The surface that this nanobody covers on its target, a DUF2493 domain-containing protein from Bacillaceae, is made up of one face of a helix, the strands beside it and short stretches of loop. It offers hydrophobic side chains to pack against, several charges and exposed backbone groups that can form hydrogen bonds. All structures and effects on binding described here come from computational prediction, and none is measured.

Target sequence: MVRVIIAGSRTFKDYDLLERETIDFLKDYRPSQVEVVSGTAEGADLLGEEFAKKKGCKIKRFFPNWDNLGKTAGYIRNGEMARYADKCIVFWNCISRGSEQMINIATREGLDLKVVKY

Starting nanobody: DVQLQASGGGSVQAGGSLRLSCVASQNLPVKSLRGWYRQVPGSQRERVALIVNDTEIYAGSVEGRFTISRDNAKNSIYLQMNNLKPEDSAVYYCRALYRGDYWGQGTQVTVSS

Backbone model:
């Protein structure tokens, strides 16, 4: 079971790009061997869940604890995902600070990381 | 632990070019994030260019003018800066991240009108 974070900017809407790049990133694995890790945000996170549903991958969701952690909830959730997963693919408009944060966290945790510019 | 030494800054007229170098004291992991940032006094350090694995990412204000590169055999990171503008004046810092987060000491770039 390989665990892959599919993340990116909340404005990301290009499912075909996500599908193509994610299939390439996971070319060594069958869908039954894949668990997609989602932060449940709009954009790339939800399209990553759509990819998992269409391909028959498992889904693991991490929800931010907004009520108890406030503004840091997203950062903490991203750290939890990075410690859980093996691979990370990020679809980034090169502006989003949340995506930049995910890239930094994934790099610090030593994940197999791919960044796709859009 | 790992020391990054930045060099290549200096003064240049607008439209000119500079090449910044950053040498690491030890081998950098192949999968490290490497980058150049810049800071004007009183402002936050801003991202100029990153290389993450094989993907190059640039700030919009420098895209098409600046090129980041690396030479793993020399433990080096470079920033080629072309068509320099006065607003590019800053202290430039190199960065390497993989588990540890390492920063160079900075090199001043000054672009005059």
């Amino acid at each position: 079971m390989v665990r892959v974070i599919i993340a990116g900017s909340r404005t990301f809407k290009d499912y075909d790009l996500l599908e193509r790049e994610t299939i390439d990133f996971l070319k060594d694995y069958r869908p039954s061997q894949v668990e997609v890790v989602s932060g449940t945000a709009e954009g790339a996170d939800l399209l990553g869940e759509e990819f998992a549903k269409k391909k028959g991958c498992k889904i693991k969701r991490f929800f931010p604890n907004w009520d108890n952690l406030g503004k840091t909830a997203g950062y903490i959730r991203n750290g939890e995902m990075a410690r859980y997963a093996d691979k990370c693919i990020v679809f980034w408009n090169c502006i989003s600070r949340g995506s930049e944060q995910m890239i930094n966290i994934a790099t610090r945790e030593g994940l197999d990381l791919k960044v796709v510019k859009y | 632990d790992v020391q990054l030494q930045a060099s290549g800054g200096g003064s240049v007229q607008a439209g000119g070019s500079l090449r910044l170098s950053c040498v690491a004291s030890q081998n950098l992991p192949v999968k490290s994030l490497r980058g150049w940032y810049r800071q004007v006094p009183g402002s936050q350090r801003e991202r100029v260019a990153l290389i993450v694995n094989d993907t190059e990412i640039y700030a919009g204000s420098v895209e098409g003018r600046f090129t980041i590169s690396r030479d793993n055999a020399k433990n080096s990171i470079y920033l080629q800066m072309n068509n320099l503008k006065p607003e590019d004046s800053a202290v430039y810092y190199c960065r390497a991240l993989y588990r540890g987060d390492y920063w160079g000491q900075g090199t001043q770039v000054t672009v005059s009108s």

Residues are numbered sequentially along each chain, not by an antibody convention. At the start, the binder's CDR2 lies along the target strand running from Asp112 to Lys117. From the framework, binder Arg47 packs against target Trp92, hydrogen-bonds to the backbone of Cys94 and forms a salt bridge with Glu100. CDR3 meets the helix, while Lys31 in CDR1 pairs with target Asp112. Each variant carries one mutation in the binder and is compared with the reference, the best design so far, which is initially the starting nanobody.

With Asn53→Gly in CDR2, computed binding goes down sharply. The asparagine hydrogen-bonds to the backbone of target Leu113, whereas the glycine variant has no reliable docked position. Glycine removes the side chain and loosens the backbone, and either could matter here, but one comparison cannot show that the hydrogen bond is essential.

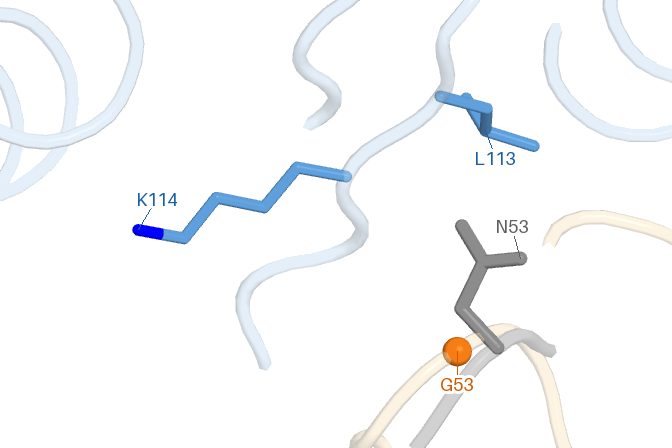
Asn53→Gly near target Leu113 and Lys114, with the old side chain in gray, the new residue in orange and target residues in blue, as in all the close-ups. Dashes in these pictures mark polar contacts in a single prediction; the description keeps to bonds found in a majority of the models.

The Ile57→Tyr variant, also in CDR2, is expected to be a weaker binder. Isoleucine rests against target Trp92, Cys94 and Lys117. With tyrosine the nanobody docks differently, and the ring lies against target Gly110 instead. The original site probably suits a compact, branched side chain better than a long aromatic one.

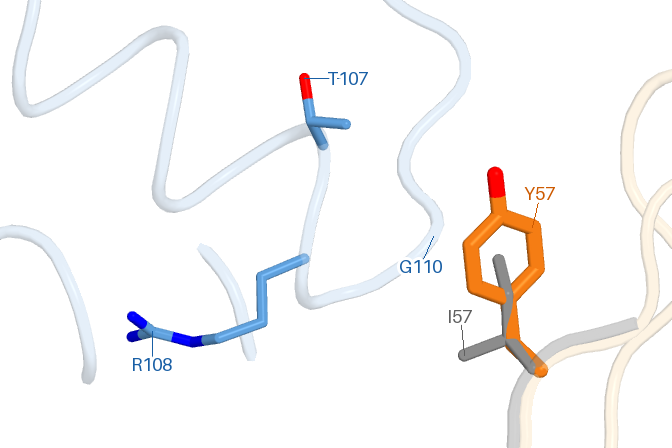
Ile57→Tyr with target Thr107, Arg108 and Gly110, the old binder superimposed on the new pose.

Next door, Glu56→Arg scores below the reference. Glutamate 56 uses its backbone to hydrogen-bond with target Lys117, but the arginine only grazes that residue, and binder Leu50 also loses its packing against target Trp92. A positive charge close to the lysine may be unfavorable enough to shift this part of CDR2.

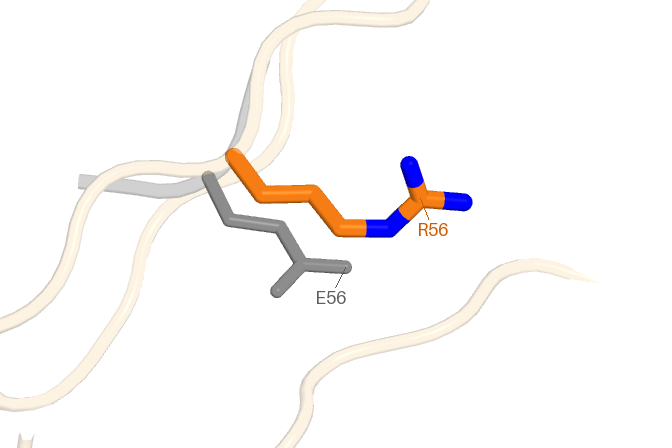
Glu56→Arg, with no target residue close enough to be drawn.

In CDR3, Arg99→Tyr is far inferior by the score. The arginine donates a hydrogen bond to the backbone of target Glu109 on the helix, and with tyrosine the complex cannot be placed with confidence. A stiff ring may be unable to reproduce the reach of a flexible, positively charged side chain.

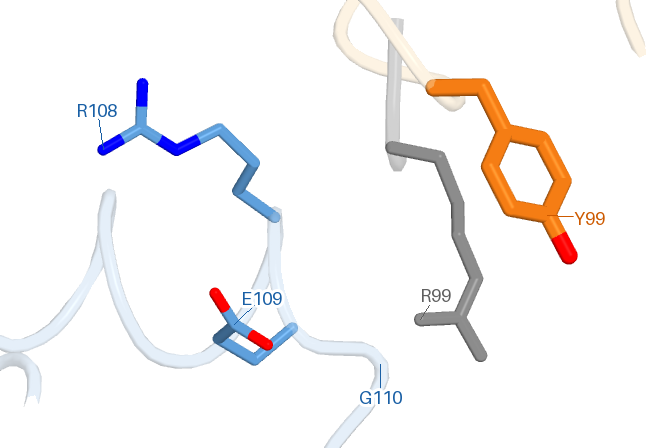
Arg99→Tyr beside target Arg108, Glu109 and Gly110, the variant superimposed on the earlier pose.

Computed binding falls steeply with Val52→Phe. This CDR2 valine nestles against target Ile103, Leu113 and Val115, a hydrophobic patch where helix and strand meet. Phenylalanine is also hydrophobic, yet it yields no dependable binding mode, which suggests that the space is too small for a ring.

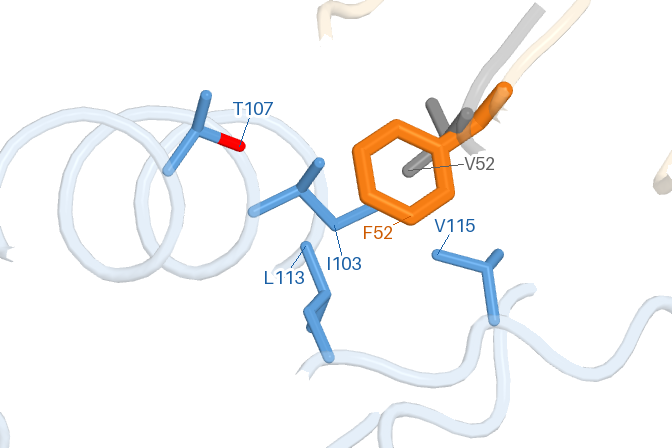
Val52→Phe among target Ile103, Thr107, Leu113 and Val115.

Val52→Tyr is expected to be a much weaker binder as well. Again the valine's hydrophobic packing gives way to an uncertain complex. Since the ring fares badly with or without a hydroxyl group, bulk is the likelier cause than polarity.

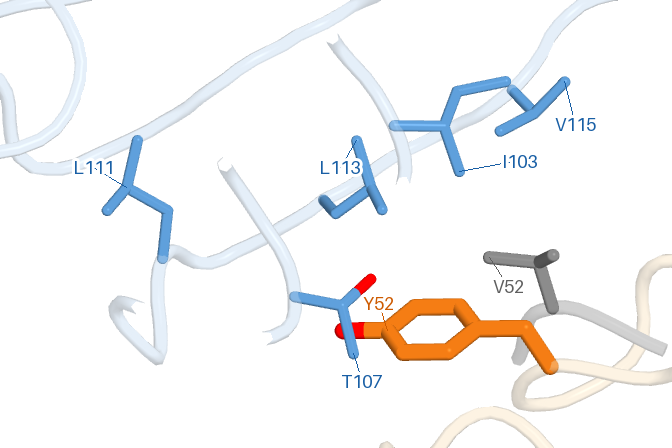
Val52→Tyr with target Ile103, Thr107, Leu111, Leu113 and Val115, the variant superimposed on the earlier pose.

In CDR1, Leu33→Trp scores far below the reference. Leucine makes only glancing contact with Ile103, Asn104 and Thr107 on the target helix, and the tryptophan variant finds no convincing placement. Light contact evidently need not mean spare room, and the large indole may crowd the helix or neighboring binder loops.

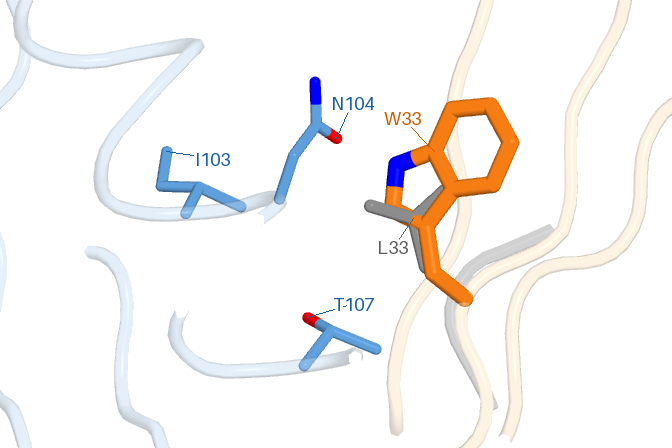
Leu33→Trp facing target Ile103, Asn104 and Thr107, the variant superimposed on the earlier pose.

The CDR2 mutation Thr55→Pro brings a large drop in computed binding. Threonine hydrogen-bonds to the backbone of target Val115 and packs against Lys117, while the proline variant has no well-defined position on the target. Proline lacks both a hydroxyl and a backbone NH, and it restricts the chain, so it is probably a poor partner for an exposed strand.

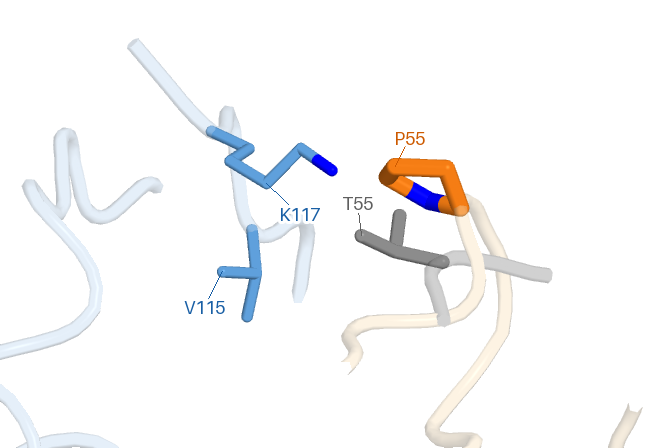
Thr55→Pro beside target Val115 and Lys117.

By the score, Leu33→Asn is greatly inferior. Asparagine is close to leucine in size, yet the light contact with the helix is again replaced by uncertain docking. Bulk alone therefore cannot account for the sensitivity of this position. Leucine's hydrophobic character may matter too, perhaps by supporting the surrounding loops.

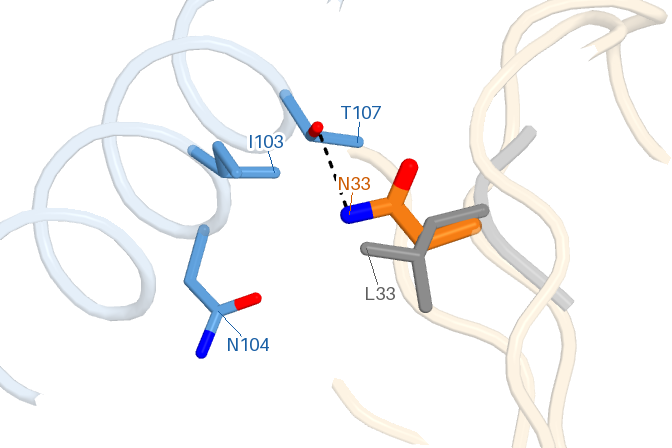
Leu33→Asn facing target Ile103, Asn104 and Thr107.

Changing CDR3 by Leu97→Glu gives what is expected to be a far weaker binder. Leucine lies against Asn104 and Thr107 on the target helix, and no trustworthy complex emerges with glutamate. Although target Arg108 is nearby, the cost of partly burying a carboxylate probably exceeds any attraction to it.

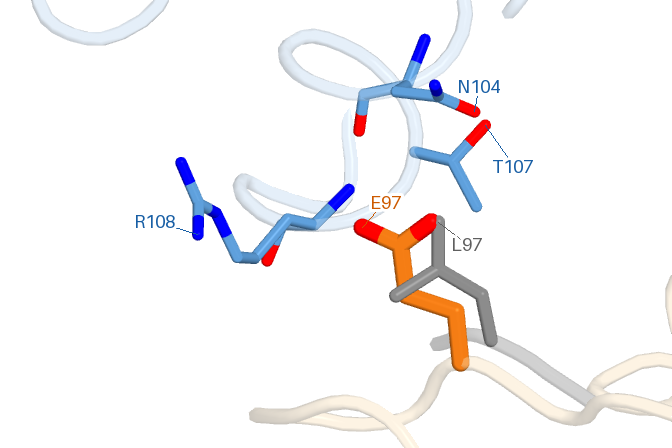
Leu97→Glu with target Asn104, Thr107 and Arg108, the variant superimposed on the earlier pose.

At the next CDR3 position, Tyr98→Arg scores about level with the reference, which is retained. Tyrosine only brushes target Thr107, whereas the arginine forms a backbone-to-backbone hydrogen bond with target Arg108. That bond does not use the new side chain and brings no net gain. The aromatic ring appears to be dispensable.

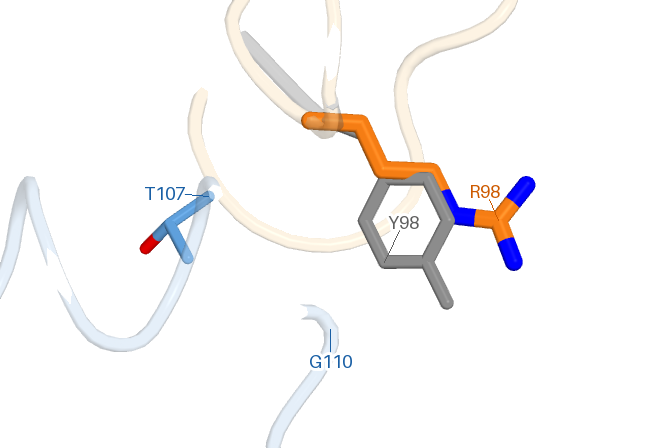
Tyr98→Arg near target Thr107 and Gly110.

With Tyr98→Ser, computed binding goes up. Serine makes only faint contact with target Thr107 and Arg108, much as tyrosine does with Thr107, so the contacts do not explain the gain. A small polar residue may simply let CDR3 settle more easily beside the helix. This variant becomes the reference.

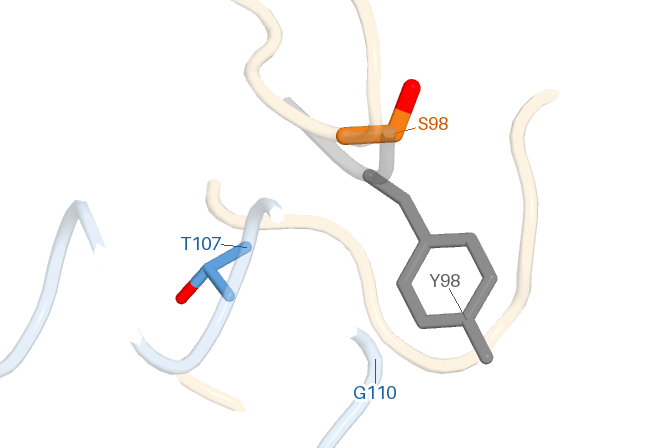
Tyr98→Ser near target Thr107 and Gly110.

Asn53→Gly, now made alongside Ser98, leaves computed binding essentially unchanged. The hydrogen bond to the backbone of target Leu113 disappears, and glycine makes no consistent contact in its place. The same mutation scores very poorly in the starting design, so its effect seems to depend on the rest of the binder, and the bond is not indispensable. The reference keeps Asn53.

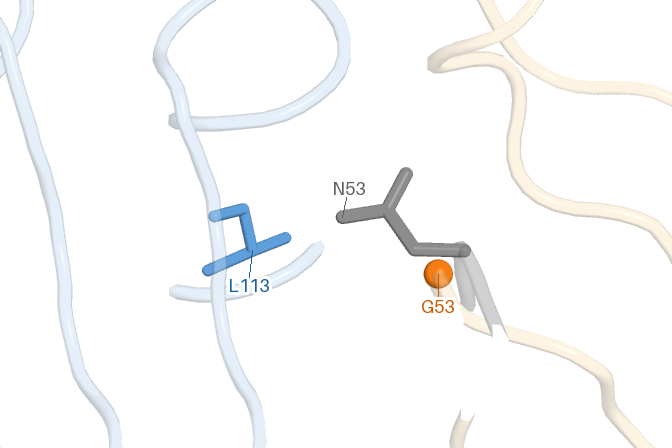
Asn53→Gly beside target Leu113.

In CDR1, Ser32→Thr is superior by the score. Serine just reaches target Thr107, while threonine has no persistent contact with the target, so any benefit is presumably indirect. Its branched side chain may help to steady the loop. Thr32 joins Ser98 in the new reference.

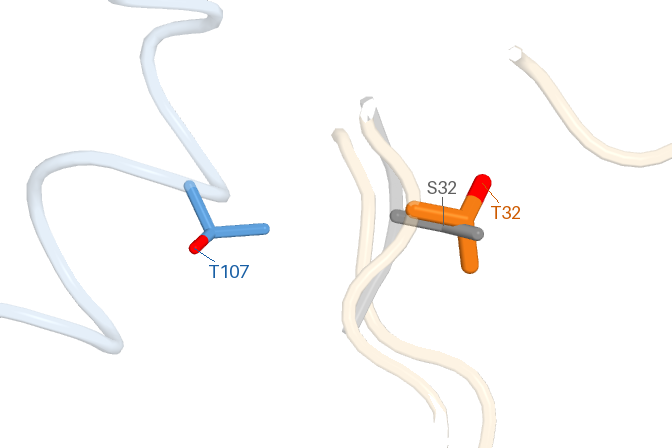
Ser32→Thr near target Thr107.

The Leu33→Arg variant scores below this reference. Instead of skimming the helix as leucine does, arginine hydrogen-bonds to the backbone of target Gly110 and packs against Leu111 and Asp112, with the nanobody in a different orientation. The new contacts thus belong to a less favored arrangement. Like tryptophan and asparagine, arginine seems unable to support the original one.

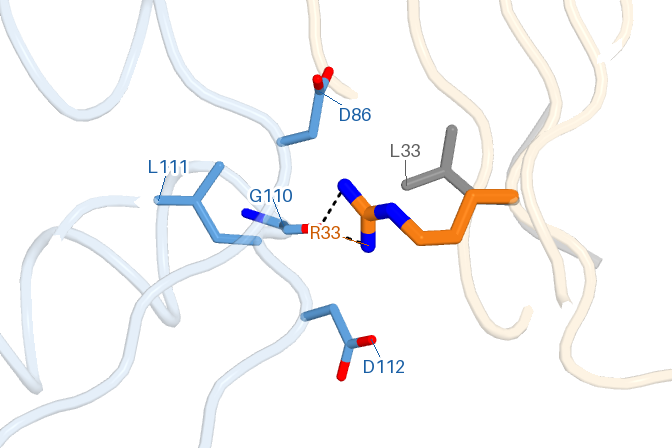
Leu33→Arg with target Asp86, Gly110, Leu111 and Asp112, the old binder superimposed on the new pose.

Back in CDR2, Glu56→Trp is expected to be a stronger binder. The backbone hydrogen bond to target Lys117 is preserved, and the indole gains no contact with the target, leaving the improvement unexplained by the interface alone. Together with the arginine variant, this suggests that the position needs no negative charge but does need to keep its backbone in place. Trp56 is carried forward with Thr32 and Ser98.

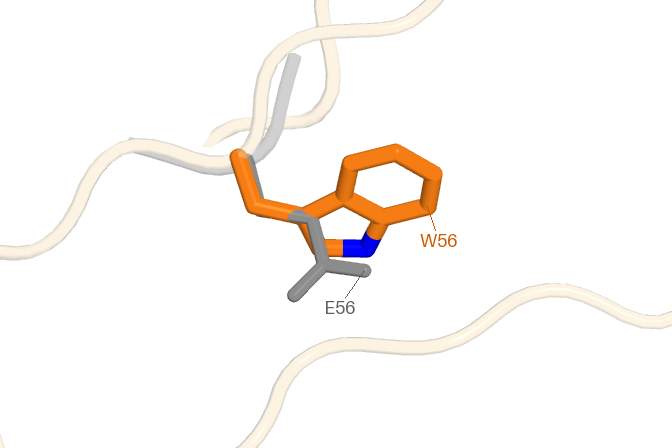
Glu56→Trp, with no target residue close enough to be drawn.

Computed binding goes down markedly with Ser98→Pro. Proline keeps the same faint contacts with target Thr107 and Arg108, and binder Tyr37 even gains a hydrogen bond to target Glu100. Neither observation accounts for the loss. Proline's constrained backbone may strain CDR3 in a way that serine, tyrosine and arginine do not.

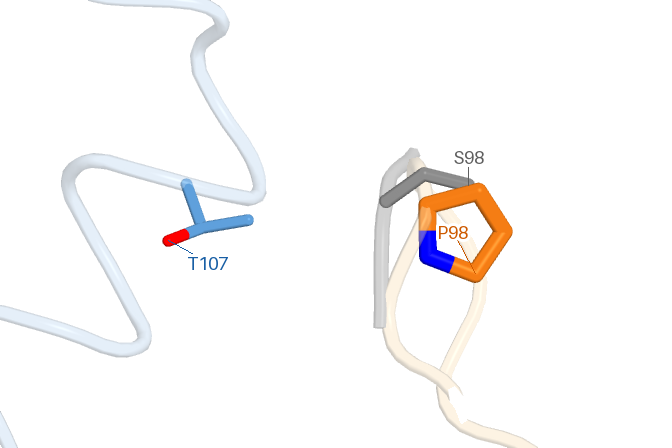
Ser98→Pro near target Thr107.

Ile57→Met is inferior by the score. Methionine retains isoleucine's packing against target Trp92, Cys94 and Lys117 and also reaches Val115. Touching more of the target need not mean fitting it better, and a flexible chain may fill this site less snugly than a branched one. As with tyrosine, the longer replacement is less favored.

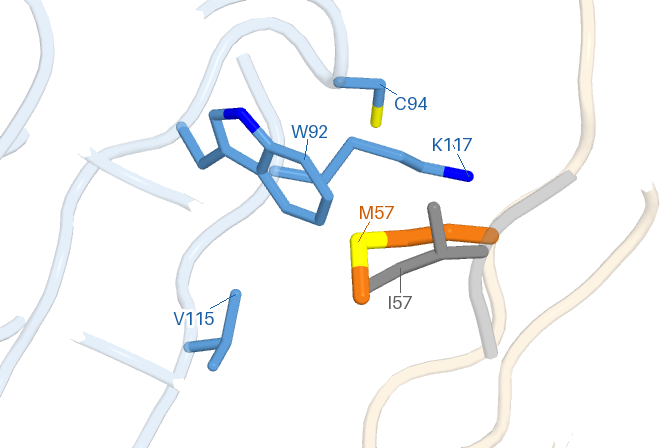
Ile57→Met among target Trp92, Cys94, Val115 and Lys117.

The Leu97→Phe variant scores well below the reference, by a wide margin. The ring keeps leucine's packing against target Asn104 and Thr107 and extends to Arg108, and binder Arg95 no longer lies close to the like charge of Arg108. Both changes look helpful, so the contacts offer no explanation. Taken with the glutamate variant, the result suggests that the site selects for leucine's shape as well as its hydrophobicity.

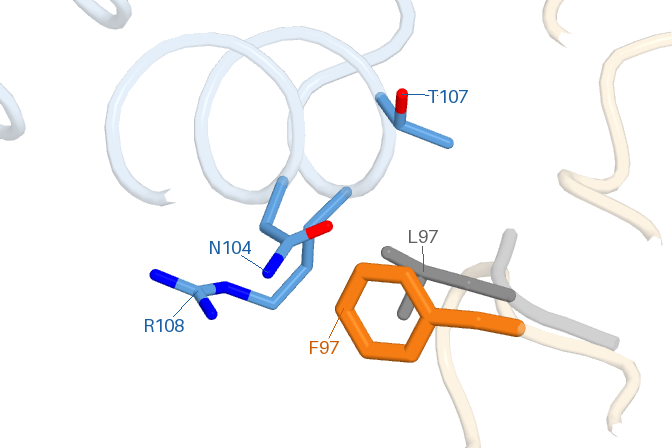
Leu97→Phe against target Asn104, Thr107 and Arg108.

The best design overall carries Ser32→Thr, Glu56→Trp and Tyr98→Ser. It is expected to be a much stronger binder than the starting nanobody, and its interface is predicted with confidence.

Final nanobody: DVQLQASGGGSVQAGGSLRLSCVASQNLPVKTLRGWYRQVPGSQRERVALIVNDTWIYAGSVEGRFTISRDNAKNSIYLQMNNLKPEDSAVYYCRALSRGDYWGQGTQVTVSS

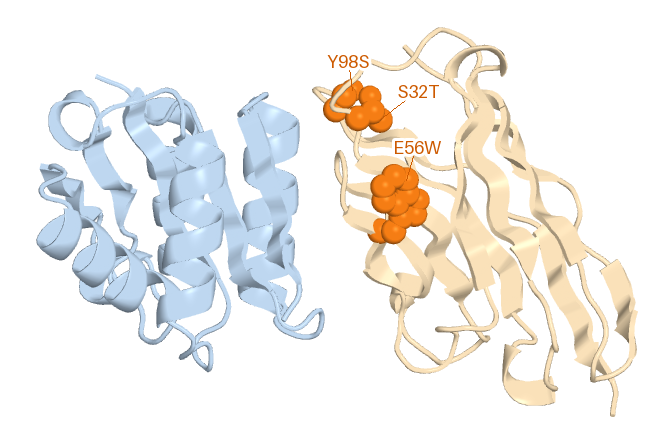
The whole final complex, with the target in pale blue, the binder in pale orange and the side chains that differ from the start as orange spheres.

For this target, the predictions favor a binder that lays CDR2 along the exposed strand and fits aliphatic side chains closely to the surface. Binder position 52 calls for a small hydrophobic residue such as valine against target Ile103, Leu113 and Val115. Position 57 suits isoleucine against target Trp92, Cys94 and Lys117, and position 97 suits leucine against target Asn104 and Thr107. Leucine is also preferred at binder position 33, despite its light contact.

The polar anchors are the hydrogen bonds from binder Thr55 to the backbone of target Val115 and from the backbone of binder residue 56 to target Lys117, with a less consistently needed one from binder Asn53 to target Leu113. Binder Arg47 retains its contacts with target Trp92, Cys94 and Glu100, and binder Leu50 its packing on Trp92, though neither is tested by mutation. Binder Lys31 ends up bonded to the backbone of target Gly110 in place of its salt bridge. Arginine is favored over tyrosine at binder position 99, although its starting hydrogen bond is not among the final contacts.

The predictions disfavor aromatic rings at binder positions 33, 52, 57 and 97, proline at 55 and 98, arginine at 33 and 56, asparagine at 33, methionine at 57 and glutamate at 97. The computed gains come from threonine at 32, tryptophan at 56 and serine at 98, whose side chains make little or no contact with the target. The favored approach is therefore to preserve the closely fitted core and vary the residues around it.